Mutating a nanobody against ribonuclease VapC

The starting design is a nanobody modelled against a patch of helices and loops on the bacterial ribonuclease VapC.

Target sequence: MVAADGSRRCDRVPRLKYLLDTHAFVWAAAEDDRLSAKAARVIATTAWEQLAISDVTLQEIGLLVHSRRLRLAGSPGTVLRPLLEFLTVLPITLDIAFTAPSLPLAHGDQFDRIIAATAKVHRLVLVSKDANIAEAGIVETLW

Starting nanobody: EVQLVESGGGVVQPGGSLRLSCVASRISDIVLTKAWYRQTPGNQRDWLATITPKSRTYYADSVKGRFTVSRDNAKNTVYLQMNSLRPEDTALYYCRDQSLNYWGQGTLVTVSS

The structures and binding changes described here are computational predictions, not laboratory observations. Residues are numbered sequentially along each chain, not by an antibody scheme.

In the binder's CDR2 loop, Thr52, Lys54 and Arg56 hydrogen-bond to target Glu31, while Thr50 and Tyr58 rest against target Ala44. From the framework, Trp47 leans on target Thr45. In CDR3, Arg96 forms a salt bridge with target Glu49, Gln98 and Ser99 lie against target Trp48, and Leu100 meets target Phe86. This design is the first template, meaning the best design so far, from which a candidate is made and against which it is judged.

1. What does T52F do to a binder whose Thr52 hydrogen-bonds to target Glu31? Computed binding goes down, and the template stays. Phe52 lies against target Glu31, Ile43 and Ala44, but the nanobody shifts. Despite new contacts with target Phe86, it loses the hydrogen bonds from Lys54 to target Ala30 and from Tyr59 to target Arg41. The ring probably needs more room than a site suited to a small hydroxyl side chain offers.

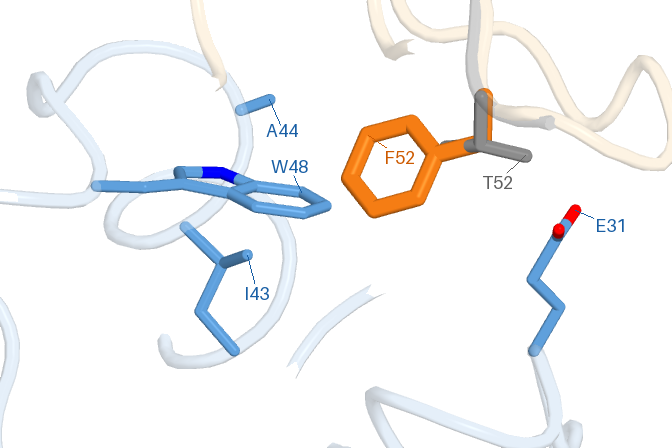
T52F near target Glu31, Ile43, Ala44 and Trp48, with the old binder laid onto the new pose, the old side chain gray, the new one orange and target residues blue. Here and below, any dashes link polar atoms that lie close in one sampled model; only those that persist from model to model count as bonds in the text.

2. Binder Arg96 pairs with the negative charge of target Glu49, so how does R96F fare? The candidate ranks worse and is dropped. Phe96 finds no lasting partner on the target, and the pose moves. The likely cost is the salt bridge, given up with no nonpolar contact in return.

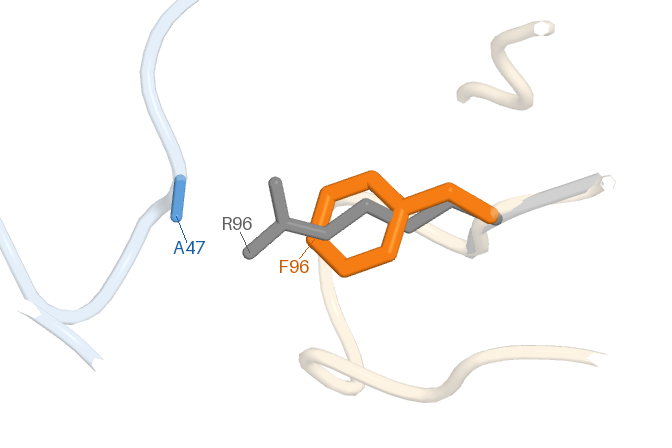
R96F beside target Ala47, with the old binder superimposed on the new pose.

3. Binder Leu32, in CDR1, has no steady target contact, while Leu100 rests on target Phe86. What happens with L32F and L100T together? The pair is computed to be favorable, and this candidate becomes the template. Phe32 only grazes target Pro82, and Thr100 makes no consistent contact. These contacts do not explain the gain, and neither mutation can be credited alone here.

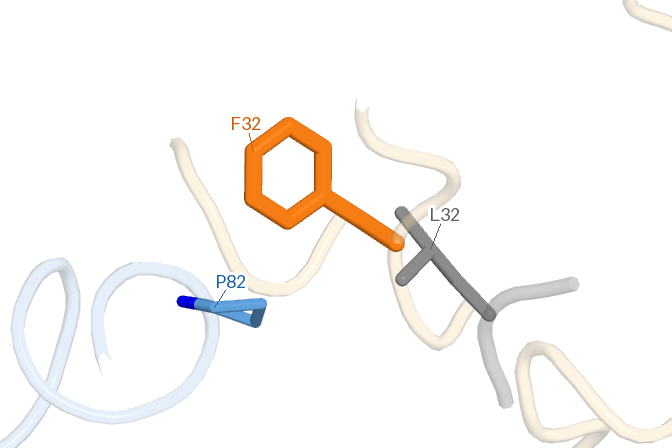
L32F next to target Pro82.

4. How does the binder respond to T50L, which enlarges the side chain lying against target Ala44? It ranks worse, so Thr50 stays. Leu50 reaches target Thr45 as well as Ala44, but the pose changes and binder Gln98 comes away from target Trp48. Leucine may be too bulky this close to the target helix, disturbing the fit farther along.

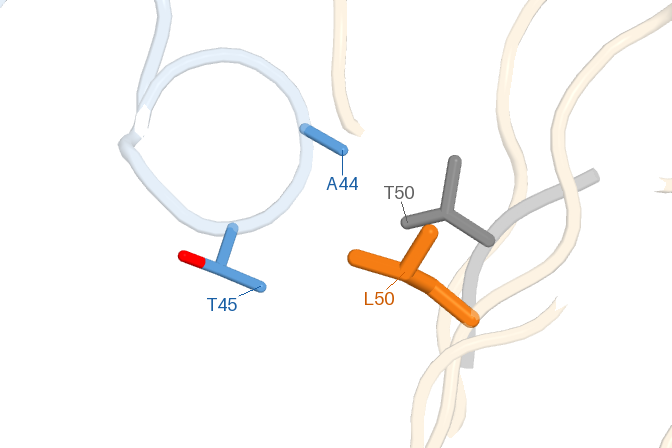
T50L with target Ala44 and Thr45.

5. In the current template, binder Ser99 has no steady hold on the target. What follows from S99D? The mutation is computed to be unfavorable and is left behind. In a shifted pose, Asp99 touches and hydrogen-bonds to target Trp48, and binder Tyr58 gains contact with target Thr45. A plausible explanation is that stripping water from a carboxylate beside a largely nonpolar surface costs more than the hydrogen bond returns.

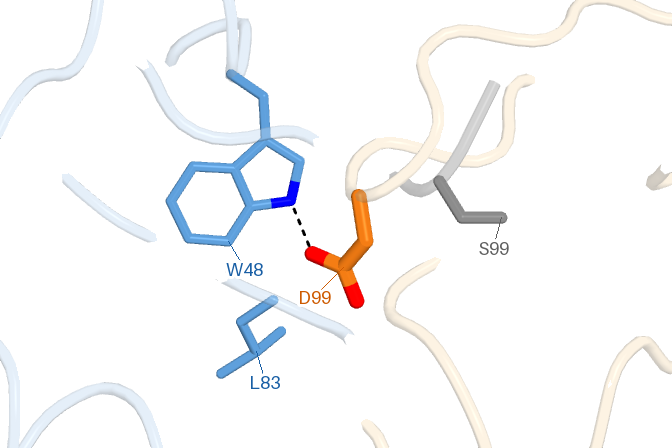
S99D near target Trp48 and Leu83, with the old binder overlaid on the new pose.

6. Binder Gln98 lies against target Trp48, and binder Tyr102 has no regular partner on the target. Where do Q98F and Y102N take the design? Computed binding goes down, and neither is kept. Phe98 still meets target Trp48, while Asn102 stays out of contact. The contacts offer no clear cause, and the loss could come from either mutation or both.

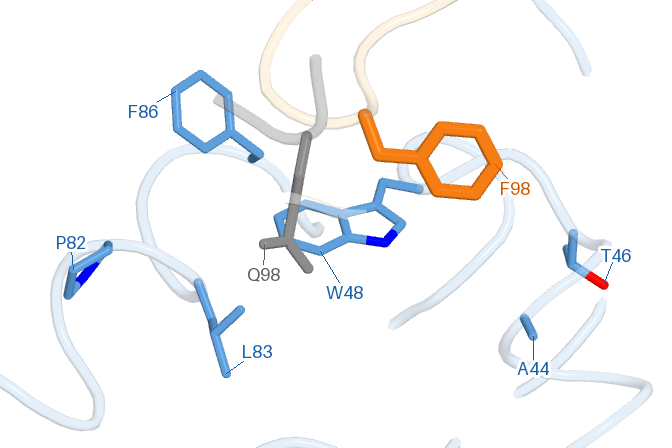
Q98F among target residues including Thr46, Trp48 and Phe86.

7. What about Q98I alone, replacing that same glutamine beside target Trp48? The candidate ranks about the same, so the template is unchanged. With the pose adjusted, Ile98 sits against target Ala47 and makes a backbone-to-backbone hydrogen bond with target Trp48, which binder Ser99 now touches. Such a bond needs no particular side chain, which may help explain why isoleucine is tolerated.

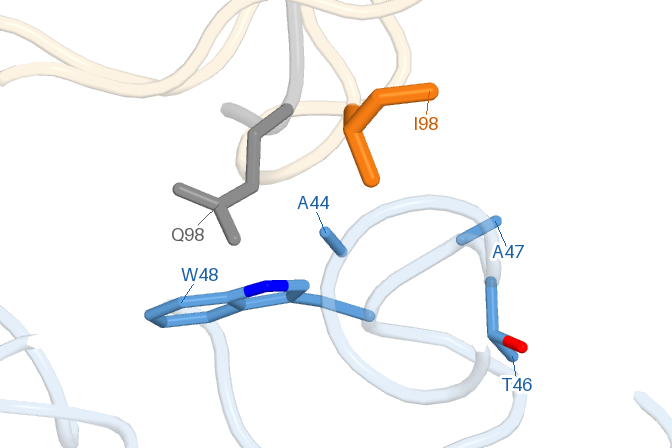
Q98I with target Ala44, Thr46, Ala47 and Trp48, the old binder laid onto the new pose.

8. S99Y puts an aromatic ring where binder Ser99 lacks a stable contact. How does it compare? Computed binding is essentially unchanged, and the template keeps serine. Tyr99 spreads across target Trp48, Leu83 and Phe86, the nanobody moves, and its Tyr58 picks up target Thr45. The ring suits this nonpolar patch chemically, but the cost of accommodating it may cancel the benefit.

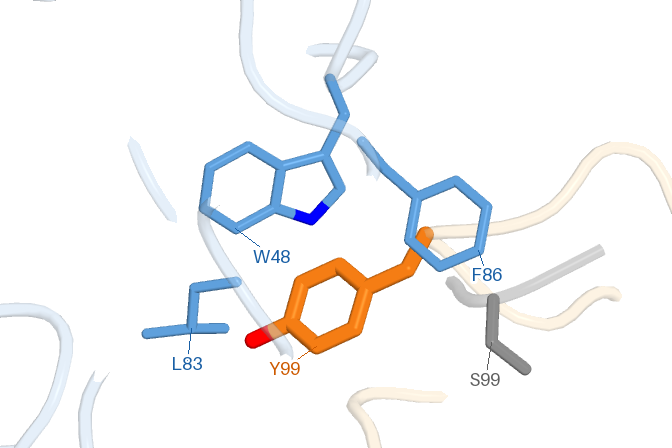
S99Y with target Trp48, Leu83 and Phe86, the old binder superimposed on the new pose.

9. Binder Asn101 now only brushes target Glu49. What comes of removing its side chain with N101G? Computed binding goes up, making this the new template. Gly101 is likewise in only marginal contact with target Glu49, but the pose shifts: binder Tyr58 settles on target Thr45, and binder Ser99 takes over from Gln98 against target Trp48. The benefit seems indirect, perhaps because glycine allows backbone angles that help CDR3 seat itself.

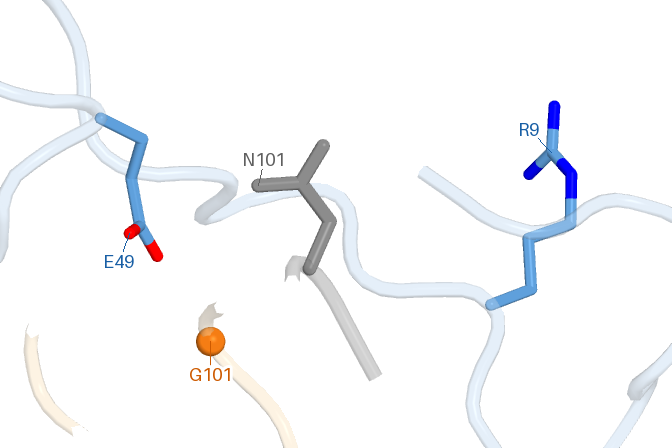
N101G near target Arg9 and Glu49.

10. Binder Tyr58 covers target Arg41, Ala44 and Thr45, and binder Arg96 holds its salt bridge to target Glu49. What is the effect of Y58D with R96N? The candidate ranks far worse and is discarded. It cannot be placed on the target with confidence, so there are no new contacts to interpret. Losing a broad aromatic surface and a charge pair at once probably weakens both the CDR2 and CDR3 sides of the predicted interface, though their shares cannot be separated.

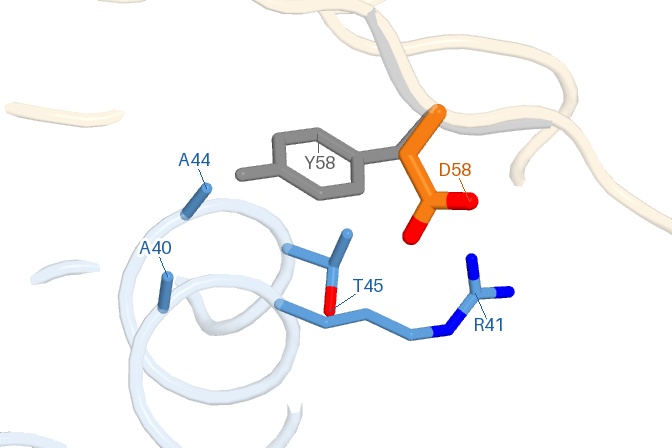
Y58D near target Ala40, Arg41, Ala44 and Thr45, with the variant laid onto the earlier design's pose.

11. How does T33W play out, given that binder Thr33 just skims target Ala44? It is computed to be unfavorable, and threonine stays. Trp33 presses against target Ile43, Ala44 and Trp48, and binder Thr50 and Gln98 gain hydrogen bonds to the backbone of target Ala44. However, binder Tyr58 loses target Arg41 and Thr45, and binder Ile30 loses target Pro82. The large indole appears to win its contacts at the expense of more useful ones.

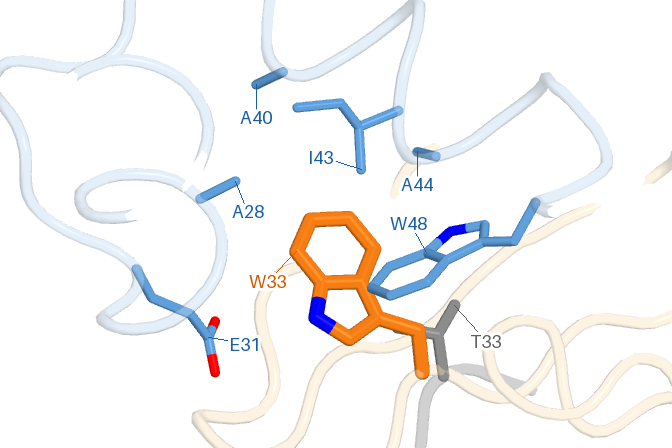
T33W among target residues including Ile43, Ala44 and Trp48.

12. Binder Val31 makes no sustained contact with the target. What does V31P change? Computed binding holds about level, and the template stands. Pro31 does not engage the target either. Proline restricts the backbone, but this part of CDR1 apparently accepts the restriction.

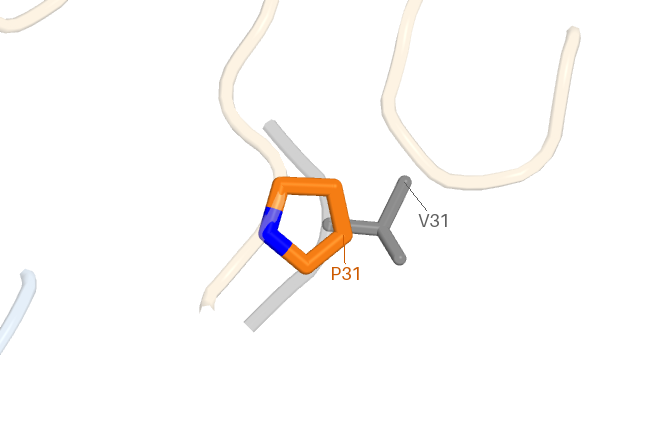
V31P, with no target residue close enough to be drawn.

13. Binder Pro53 lightly touches target Glu31, while binder Arg96 is paired with target Glu49. How do P53A and R96T fare together? Computed binding goes down sharply, and both are rejected. The pose shifts, the backbone of Ala53 hydrogen-bonds to target Glu31, and Thr96 has no steady contact. The missing salt bridge is the likeliest cause, in line with R96F, although a contribution from P53A cannot be excluded.

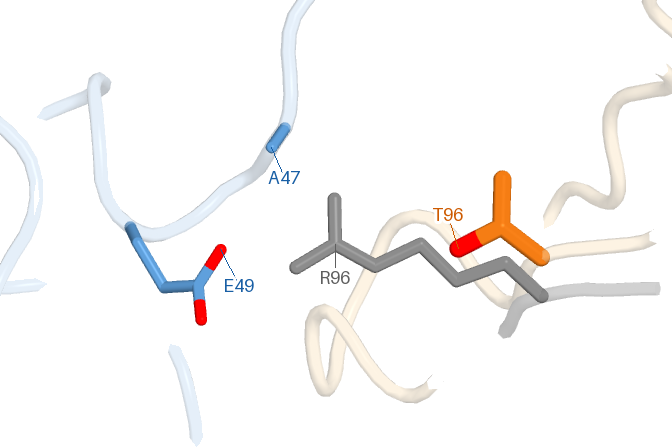
R96T with target Ala47 and Glu49.

14. With binder Ser99 now resting on target Trp48, what results from S99A? The candidate ranks better and takes over as the template. Ala99 keeps that contact, and binder Phe32 now reaches target Trp48 too. Removing the hydroxyl probably gives the indole a nonpolar neighbor without the charge of aspartate or the bulk of tyrosine, though those were tried on an earlier template.

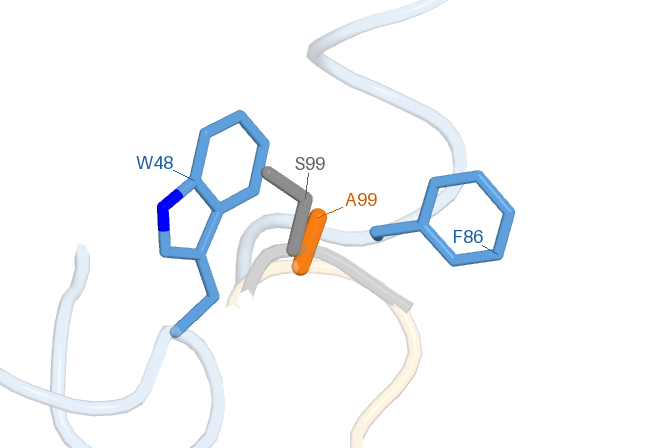
S99A beside target Trp48 and Phe86.

15. Binder Phe32 sits against target Trp48 and Phe86. What happens when F32A shortens it to a methyl group? The mutation is computed to be strongly unfavorable, so Phe32 remains. Ala32 has no lasting contact, and binder Gln98 loses its hydrogen bond to the backbone of target Thr45. This single change suggests that the ring has become an anchor among the target's aromatic side chains.

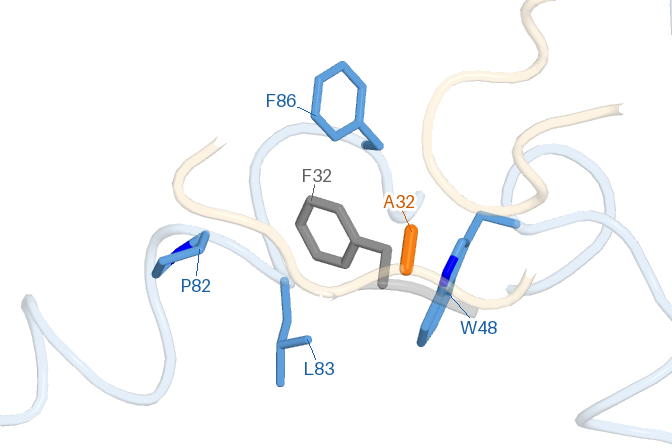
F32A with target Trp48, Pro82, Leu83 and Phe86.

16. Binder Arg56 lies along target Glu31, hydrogen-bonds to its backbone and forms a salt bridge with target Asp33. How does R56K compare? It ranks about level with the template, which keeps arginine. Lys56 preserves the salt bridge but gives up the contacts with target Glu31. The positive charge therefore seems to matter more than arginine's particular shape.

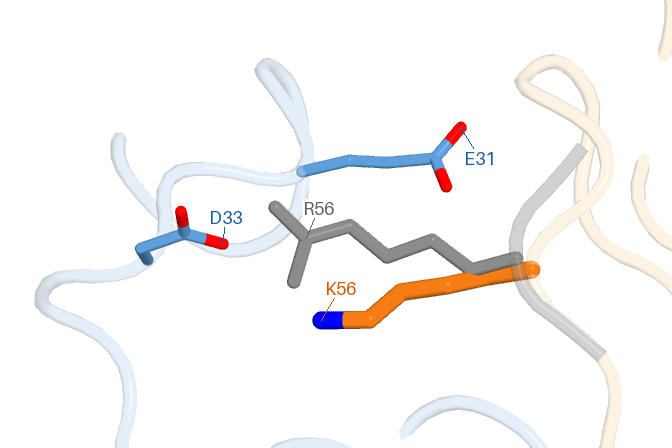
R56K beside target Glu31 and Asp33.

The best design overall is candidate 14, which carries L32F, S99A, L100T and N101G. It ranks far better than the starting design, and its interface is predicted with confidence.

Final nanobody: EVQLVESGGGVVQPGGSLRLSCVASRISDIVFTKAWYRQTPGNQRDWLATITPKSRTYYADSVKGRFTVSRDNAKNTVYLQMNSLRPEDTALYYCRDQATGYWGQGTLVTVSS

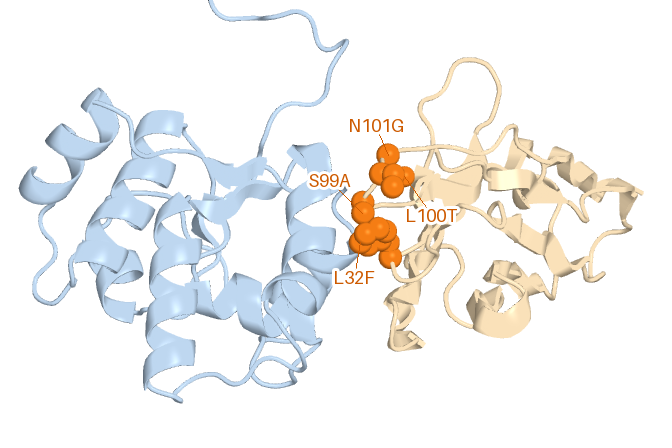
The whole final complex, with the target pale blue, the binder pale orange and the side chains that differ from the start as orange spheres.

The predictions favor a binder that covers the nonpolar patch at target Trp48 and Phe86 while pairing with the target's acidic residues. At the patch, they favor an aromatic ring at binder position 32 and a small nonpolar side chain at 99, with glycine nearby at 101. Binder Thr100 touches target Phe86 in the final model, but its own contribution is never isolated. For the acids, they favor Arg96 opposite target Glu49, arginine or lysine at 56 opposite target Asp33, and the small hydrogen-bonding Thr52 beside target Glu31. Binder Tyr58 along target Arg41, Ala44 and Thr45 also looks worth keeping, although it is only changed together with Arg96.

The changes to avoid in the binder, by the same predictions, are replacing Arg96, trimming Phe32, placing a negative charge at 99, and putting bulky side chains at 33, 50 or 52. Those larger residues touch more of the target but disturb contacts elsewhere, and compact threonine is favored at each of the three positions.